# Fitting a nanobody to a lumazine-binding protein

An aspartate stands out on this target, a lumazine-binding protein from Pseudomonadota. The starting nanobody meets it with a salt bridge and hydrogen bonds, beside a phenylalanine that offers a nonpolar surface. All structures and binding effects described here are computed, and none is measured.

Target sequence: MEAERQAIEAVVRDYVEGMVRADATLLRGAFHPDSRIVGHFGPDLQWISPEAFIAGLQAKGPVVAEGEAPVWRLESLDLTGDTALAKVTDVYAGLDFTDYLSLLKIDGRWRIVHKLFHLHG

Starting nanobody: EVQLVESGGGLVQPGGSLRLSCAASGFPFRIYAMSWVRQAPGKGLEWIGRIDFKGDTSYNPSLKSLVTISRDNSKNTLYLQMNSLRAEDTATYYCAKPRFFEALPDGDLDGLNYWGQGTTVTVSS

Predicted starting complex, target first:
Amino acid sequence: MEAERQAIEAVVRDYVEGMVRADATLLRGAFHPDSRIVGHFGPDLQWISPEAFIAGLQAKGPVVAEGEAPVWRLESLDLTGDTALAKVTDVYAGLDFTDYLSLLKIDGRWRIVHKLFHLHG
Amino acid sequence: EVQLVESGGGLVQPGGSLRLSCAASGFPFRIYAMSWVRQAPGKGLEWIGRIDFKGDTSYNPSLKSLVTISRDNSKNTLYLQMNSLRAEDTATYYCAKPRFFEALPDGDLDGLNYWGQGTTVTVSS
Repeated sequence: MEAERQAIEAVVRDYVEGMVRADATLLRGAFHPDSRIVGHFGPDLQWISPEAFIAGLQAKGPVVAEGEAPVWRLESLDLTGDTALAKVTDVYAGLDFTDYLSLLKIDGRWRIVHKLFHLHG
Repeated sequence: EVQLVESGGGLVQPGGSLRLSCAASGFPFRIYAMSWVRQAPGKGLEWIGRIDFKGDTSYNPSLKSLVTISRDNSKNTLYLQMNSLRAEDTATYYCAKPRFFEALPDGDLDGLNYWGQGTTVTVSS
């Protein structure tokens, strides 16, 4: 559905904006609290909660200037009923990522329930 | 493979100064917060301080008047400047990195997953 796709894209935008600005309000809105962020960051396996993700981002602080748009693109979106898979490319602090996001509509709201990421070398 | 190689240790007189280096490879150094830790002979590990990717530092309050941490991301190198050295500063000095860009509390050593071999500083009266 067009409205559902727009709603999912808004959640993905909140995730990317929240990440680059270290904005906990946006990130808590985008992620379900029981979700996990999983992938290898260089040599290190990460398997963390959204609160741990937020804490790490806030310790680094914003990585874009105020008003500067993040670099990201929604590469694909597969929507089935109340579930969705989104493939996103984004740039964080000069590092290129591909994210595979799983989303679920819960109580009328789309939320990210899993982020699987790849850091490009 | 992650490598952290400290250098610049040696014998120094009390009141002297010394600059330690830590050459880093095998991970995206410029985004990682980096820490210095020391271990005096017969003692436990003591956190010295941390520098984040923007260059902002946090220090052990008991050492902050003696030390300055800096980094050169173009050379993947972390530095520890030590001044007004005392016999009690005799120790092996380690650089270390956290597992991820997690927010580590000041003084947290458990989140540091790779450590260099260390470089020994001896302050001899």

These target residues are Asp44 and Phe41. Each step makes one mutation in the nanobody's binding loops (CDR1, CDR2 or CDR3) and compares it with the parent sequence, the best design so far. Only improvements are carried forward.

## Step 1: Phenylalanine 100 to proline

Q: Might this CDR3 variant be expected to bind the target more poorly?

A: No, it is predicted to bind better, and it becomes the parent sequence. Proline keeps the contact with target Phe41 and adds Asp44, although binder Phe101 loses touch with target Phe53. Proline restricts the backbone, which may hold the loop in a useful shape.

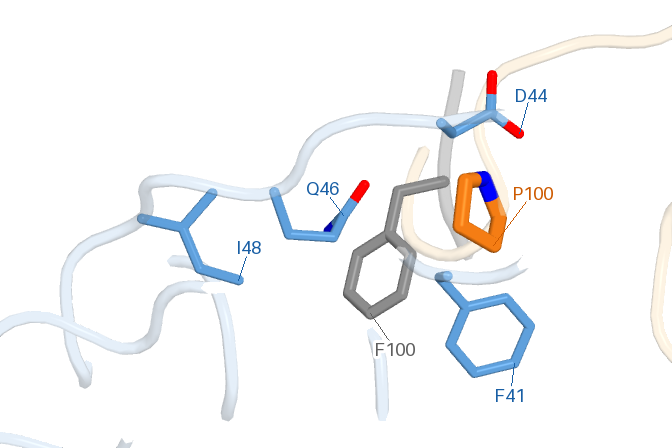
Phenylalanine 100 (gray) to proline (orange), with target Phe41, Asp44, Gln46 and Ile48 in blue. These views use one predicted model apiece and draw its polar contacts as dashes; the discussion ignores those that don't recur across predictions.

## Step 2: Aspartate 52 to glutamate

Q: This CDR2 variant and the parent sequence are predicted to bind about equally. True or false?

A: False. Predicted binding is far better, and the mutation is kept. Aspartate has no stable target contact, while the longer glutamate just grazes target Ala59. Elsewhere, binder Arg99 gains a hydrogen bond to the backbone of target Leu45, and binder Ala103 settles against target Ala55, so the benefit may be indirect.

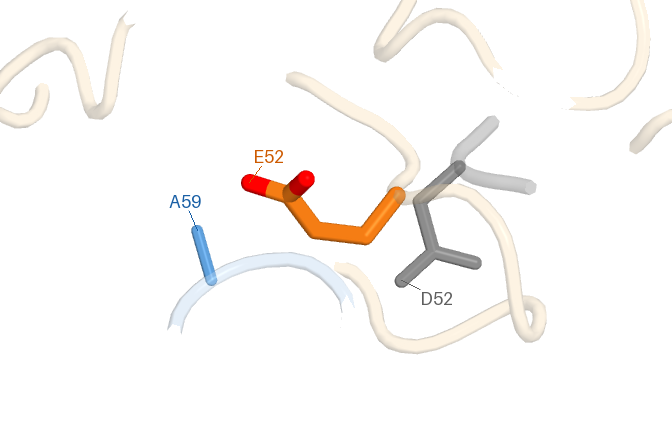
Aspartate 52 to glutamate, with target Ala59.

## Step 3: Glutamate 52 to tyrosine

Q: Can a tyrosine variant here out-bind the parent sequence?

A: No, it is predicted to fall far short. Tyrosine also only brushes target Ala59. Binder Pro28 gains contact with target Leu95, but binder Tyr32 loses a hydrogen bond to the backbone of target Phe41. The bulky ring may disturb neighboring loops.

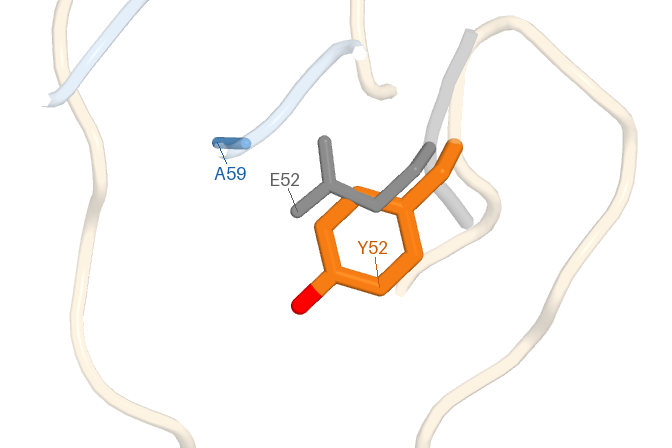
Glutamate 52 to tyrosine, with target Ala59.

## Step 4: Phenylalanine 53 to glutamate

Q: How does this CDR2 mutation change affinity?

A: It is predicted to lower it sharply. The ring lies against target Lys60 and Val63, whereas glutamate hardly reaches Lys60, and hydrogen bonds elsewhere disappear. Despite the lysine's positive charge, this spot seems to favor nonpolar packing over an acid.

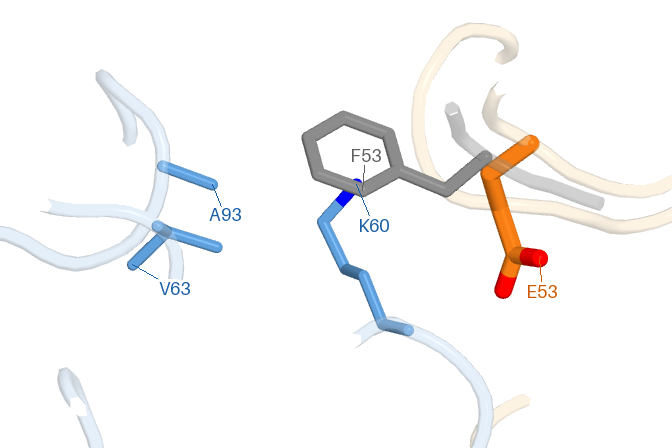
Phenylalanine 53 to glutamate, with target Lys60, Val63 and Ala93.

## Step 5: Aspartate 110 to glycine

Q: Might this CDR3 variant be expected to bind more poorly?

A: No, similar binding is expected, and the parent sequence stays. Neither residue makes lasting contact with the target, which may be why removing the side chain matters little.

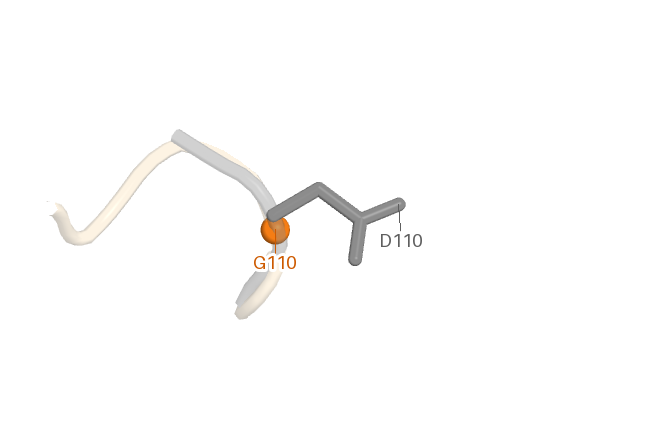
Aspartate 110 to glycine, with no target residue close enough to draw.

## Step 6: Phenylalanine 53 to tyrosine

Q: This variant and the parent sequence are predicted to bind about equally. True or false?

A: True, so phenylalanine stays. Tyrosine preserves the packing against target Lys60 and Val63 and adds Ala93, while binder Ile31 trades target Leu95 for Tyr92. Together with step 4, this suggests that the aromatic ring is what counts.

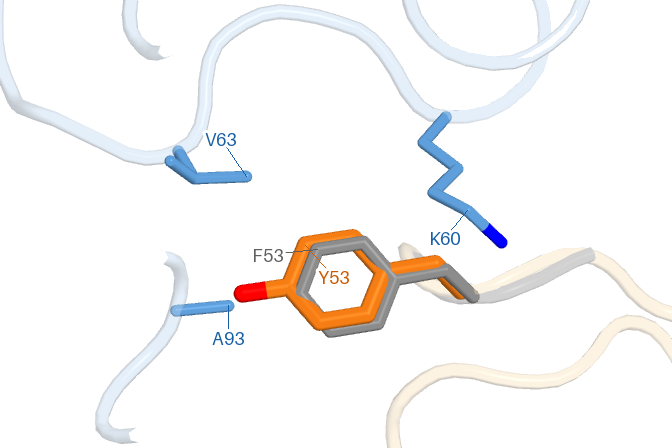
Phenylalanine 53 to tyrosine, with target Lys60, Val63 and Ala93.

## Step 7: Isoleucine 31 to leucine

Q: Can this CDR1 variant out-bind the parent sequence?

A: No, its computed binding is far weaker. Leucine retains the packing against target Phe41 and Leu95 and the backbone hydrogen bond to Lys60, and even adds Ala93. The contacts do not explain the loss, though the side chain's branching may matter.

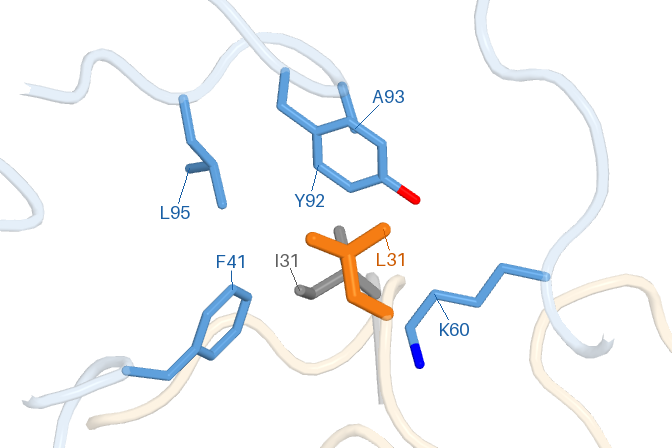
Isoleucine 31 to leucine, with target Phe41, Lys60, Ala93 and Leu95.

## Step 8: Tyrosine 32 to methionine

Q: How does this CDR1 mutation change affinity?

A: It probably lowers it, according to the prediction. Tyrosine rests against target Phe41 and Asp44 and forms hydrogen bonds with both. Methionine only skims target Phe41 and Lys60, and its flexible chain apparently replaces neither ring nor hydroxyl.

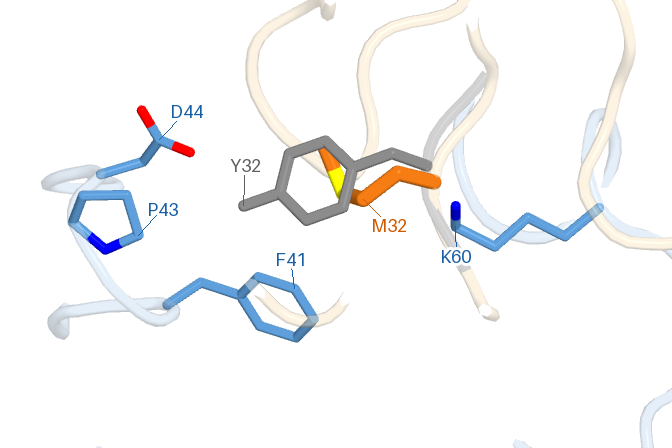
Tyrosine 32 to methionine, with target Phe41, Asp44 and Lys60.

## Step 9: Arginine 99 to asparagine

Q: Might this CDR3 variant be expected to bind more poorly?

A: No, predicted binding is similar, and arginine stays. The shorter asparagine gives up the hydrogen bond to the backbone of target Leu45 and lightly touches Asp44 and Gln46. That bond appears dispensable.

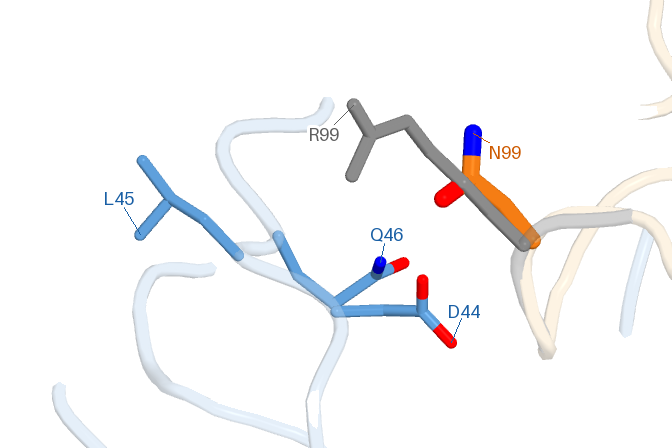
Arginine 99 to asparagine, with target Asp44, Leu45 and Gln46.

## Step 10: Lysine 54 to tyrosine

Q: This CDR2 variant and the parent sequence are predicted to bind about equally. True or false?

A: False. The variant is predicted to bind far worse. Lysine donates a hydrogen bond to the backbone of target Pro62, while tyrosine merely grazes Ala59 and Lys60. Binder Phe53 also loses target Val63, and binder Phe101 loses target Leu57. A slender chain ending in an amine seems to suit this target loop better than a ring.

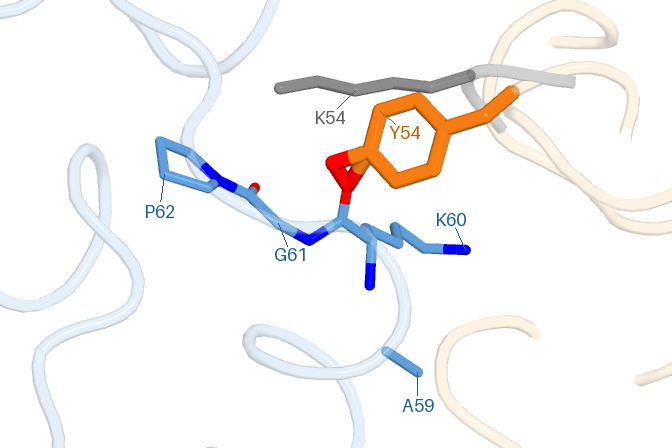
Lysine 54 to tyrosine, with target Ala59, Lys60 and Pro62.

## Step 11: Alanine 103 to histidine

Q: Can this CDR3 variant out-bind the parent sequence?

A: No, it is expected to fall short. Alanine sits against Ala55 on a target helix, whereas histidine meets Ala59, a turn farther along. The larger side chain may not fit where the methyl group does.

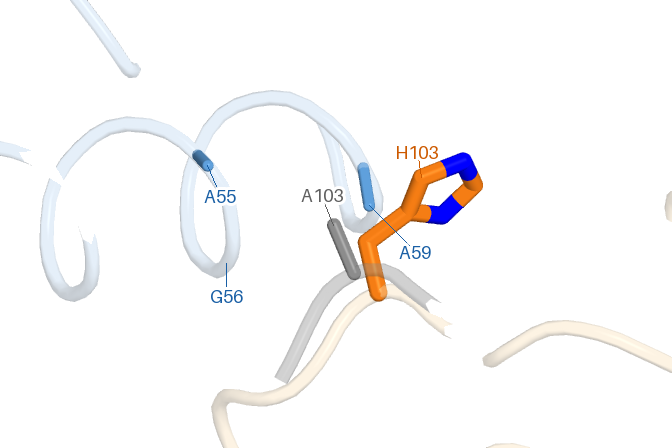
Alanine 103 to histidine, with target Ala55, Gly56 and Ala59.

## Step 12: Arginine 99 to serine

Q: How does this mutation change affinity?

A: Predicted affinity is about unchanged, so arginine remains. Like asparagine, serine loses the bond to target Leu45 and only brushes Asp44 and Gln46. Neither length nor positive charge seems essential here.

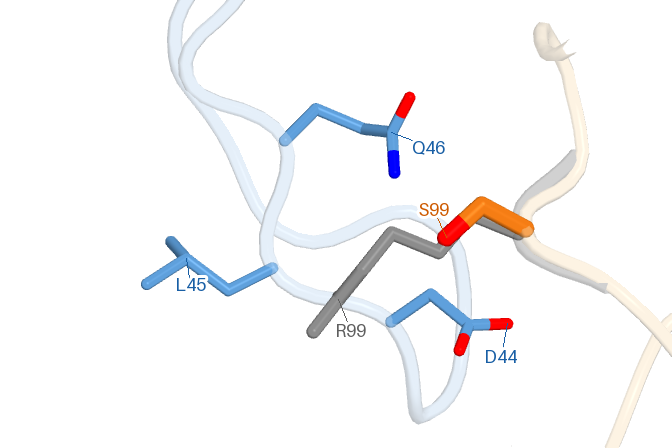
Arginine 99 to serine, with target Asp44, Leu45 and Gln46.

## Step 13: Glutamate 52 to phenylalanine

Q: Might this variant be expected to bind more poorly?

A: Yes, poorer binding is expected. Contact with target Ala59 stays marginal. Binder Arg30 gains a hydrogen bond to the backbone of target Gly94, while binder Tyr32 loses its bond to target Phe41. Both rings tried here trail glutamate, for reasons the direct contacts do not reveal.

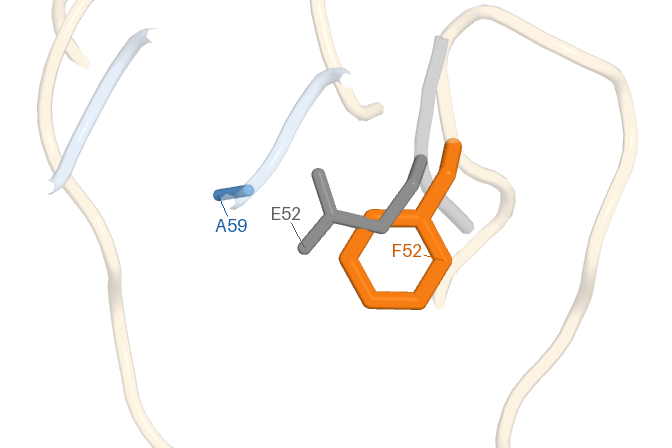
Glutamate 52 to phenylalanine, with target Ala59.

## Step 14: Tyrosine 32 to phenylalanine

Q: This variant and the parent sequence are predicted to bind about equally. True or false?

A: False. Modelled binding is worse. The ring still meets target Phe41, but both the packing and the hydrogen bond with Asp44 vanish. Since only the hydroxyl is removed, that group probably helps anchor the loop.

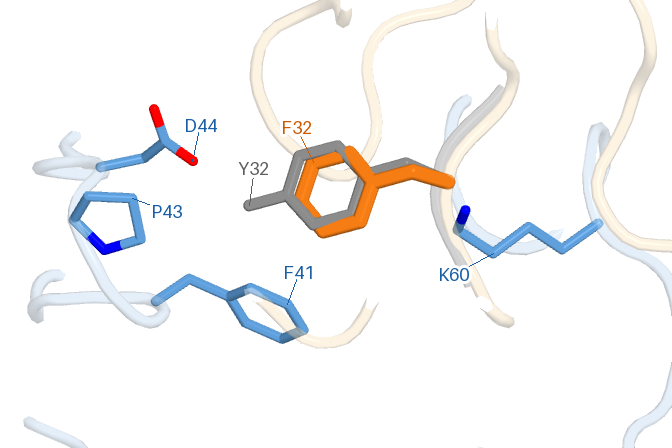
Tyrosine 32 to phenylalanine, with target Phe41, Pro43 and Asp44.

## Step 15: Proline 28 to isoleucine

Q: Can this CDR1 variant out-bind the parent sequence?

A: Yes, it is predicted to, and it becomes the new parent sequence. Proline lies against target Phe41, while isoleucine meets Leu95, plausibly a better hydrophobic fit. Binder Tyr32 loses its bond to the backbone of target Phe41, so that loss alone is unlikely to explain steps 3 and 13.

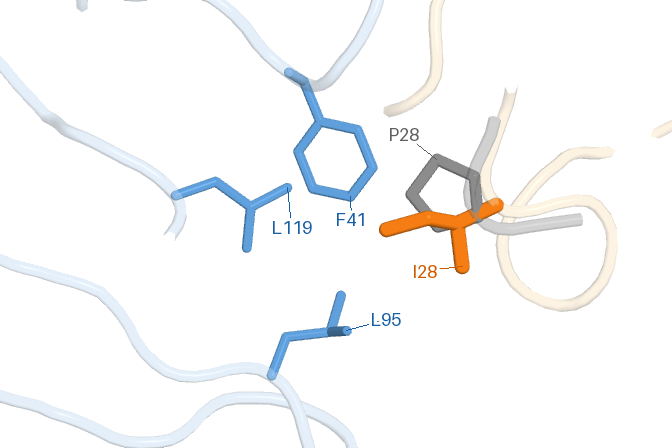
Proline 28 to isoleucine, with target Phe41, Leu95 and Leu119.

## Step 16: Arginine 99 to asparagine

Q: How does this mutation change affinity now that the binder carries Ile28?

A: Computed affinity again stays about the same, and arginine is retained. Its packing against target Asp44 and its bond to Leu45 give way to glancing contacts with those residues and Gln46, consistent with a tolerant position.

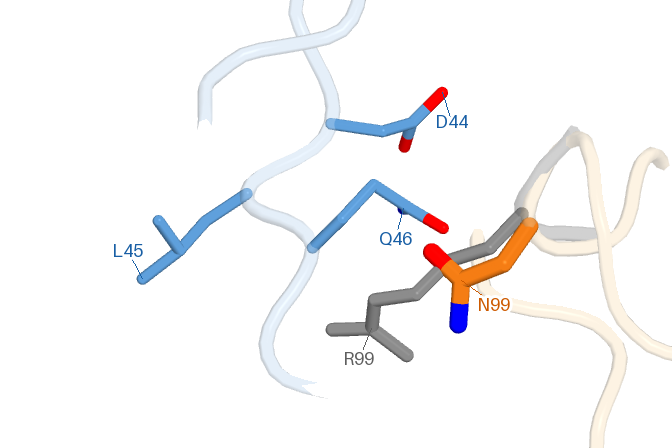
Arginine 99 to asparagine, with target Asp44, Leu45 and Gln46.

## Step 17: Alanine 103 to aspartate

Q: Might this variant be expected to bind more poorly?

A: Yes, weaker binding is predicted. Aspartate keeps the contact with target Ala55 and adds Ala59, but these nonpolar side chains cannot satisfy a carboxylate. As with histidine, a larger, more polar group seems ill suited to this helix face.

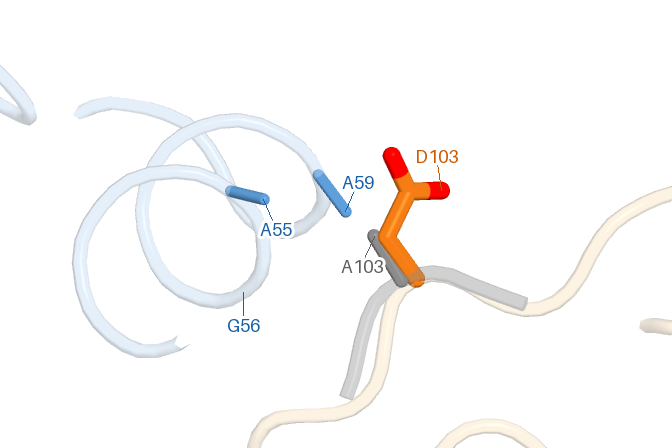
Alanine 103 to aspartate, with target Ala55, Gly56 and Ala59.

## What the target wants from a binder

The best design of the series combines proline 28 to isoleucine, aspartate 52 to glutamate and phenylalanine 100 to proline. It is predicted to bind far better than the start, with a confidently modelled interface.

Final sequence: EVQLVESGGGLVQPGGSLRLSCAASGFIFRIYAMSWVRQAPGKGLEWIGRIEFKGDTSYNPSLKSLVTISRDNSKNTLYLQMNSLRAEDTATYYCAKPRPFEALPDGDLDGLNYWGQGTTVTVSS

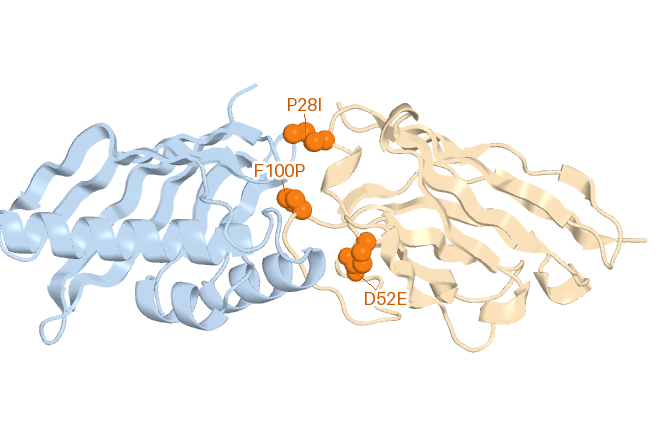
The final complex, with the target pale blue, the binder pale orange and side chains that differ from the start as orange spheres.

Around target Phe41 and Leu95, the predictions favor nonpolar binder residues of particular shapes: isoleucine at 28 and 31, and proline at 100. At target Asp44 they favor binder Tyr32 with its hydroxyl. Binder Lys97 and Asn113 also bond to that aspartate, and binder Phe101 lies among target Phe41, Leu57, Lys60 and Tyr92, but no step tests these positions.

Along the target helix and the loop after it, the predictions favor a binder with glutamate at 52, an aromatic ring at 53, lysine at 54 and a small alanine at 103. Binder positions 99 and 110 tolerate the replacements tried.

The changes they disfavor are rings at 52 or 54, glutamate at 53, leucine at 31, methionine or phenylalanine at 32, and larger polar residues at 103. An added contact alone does not promise better predicted binding.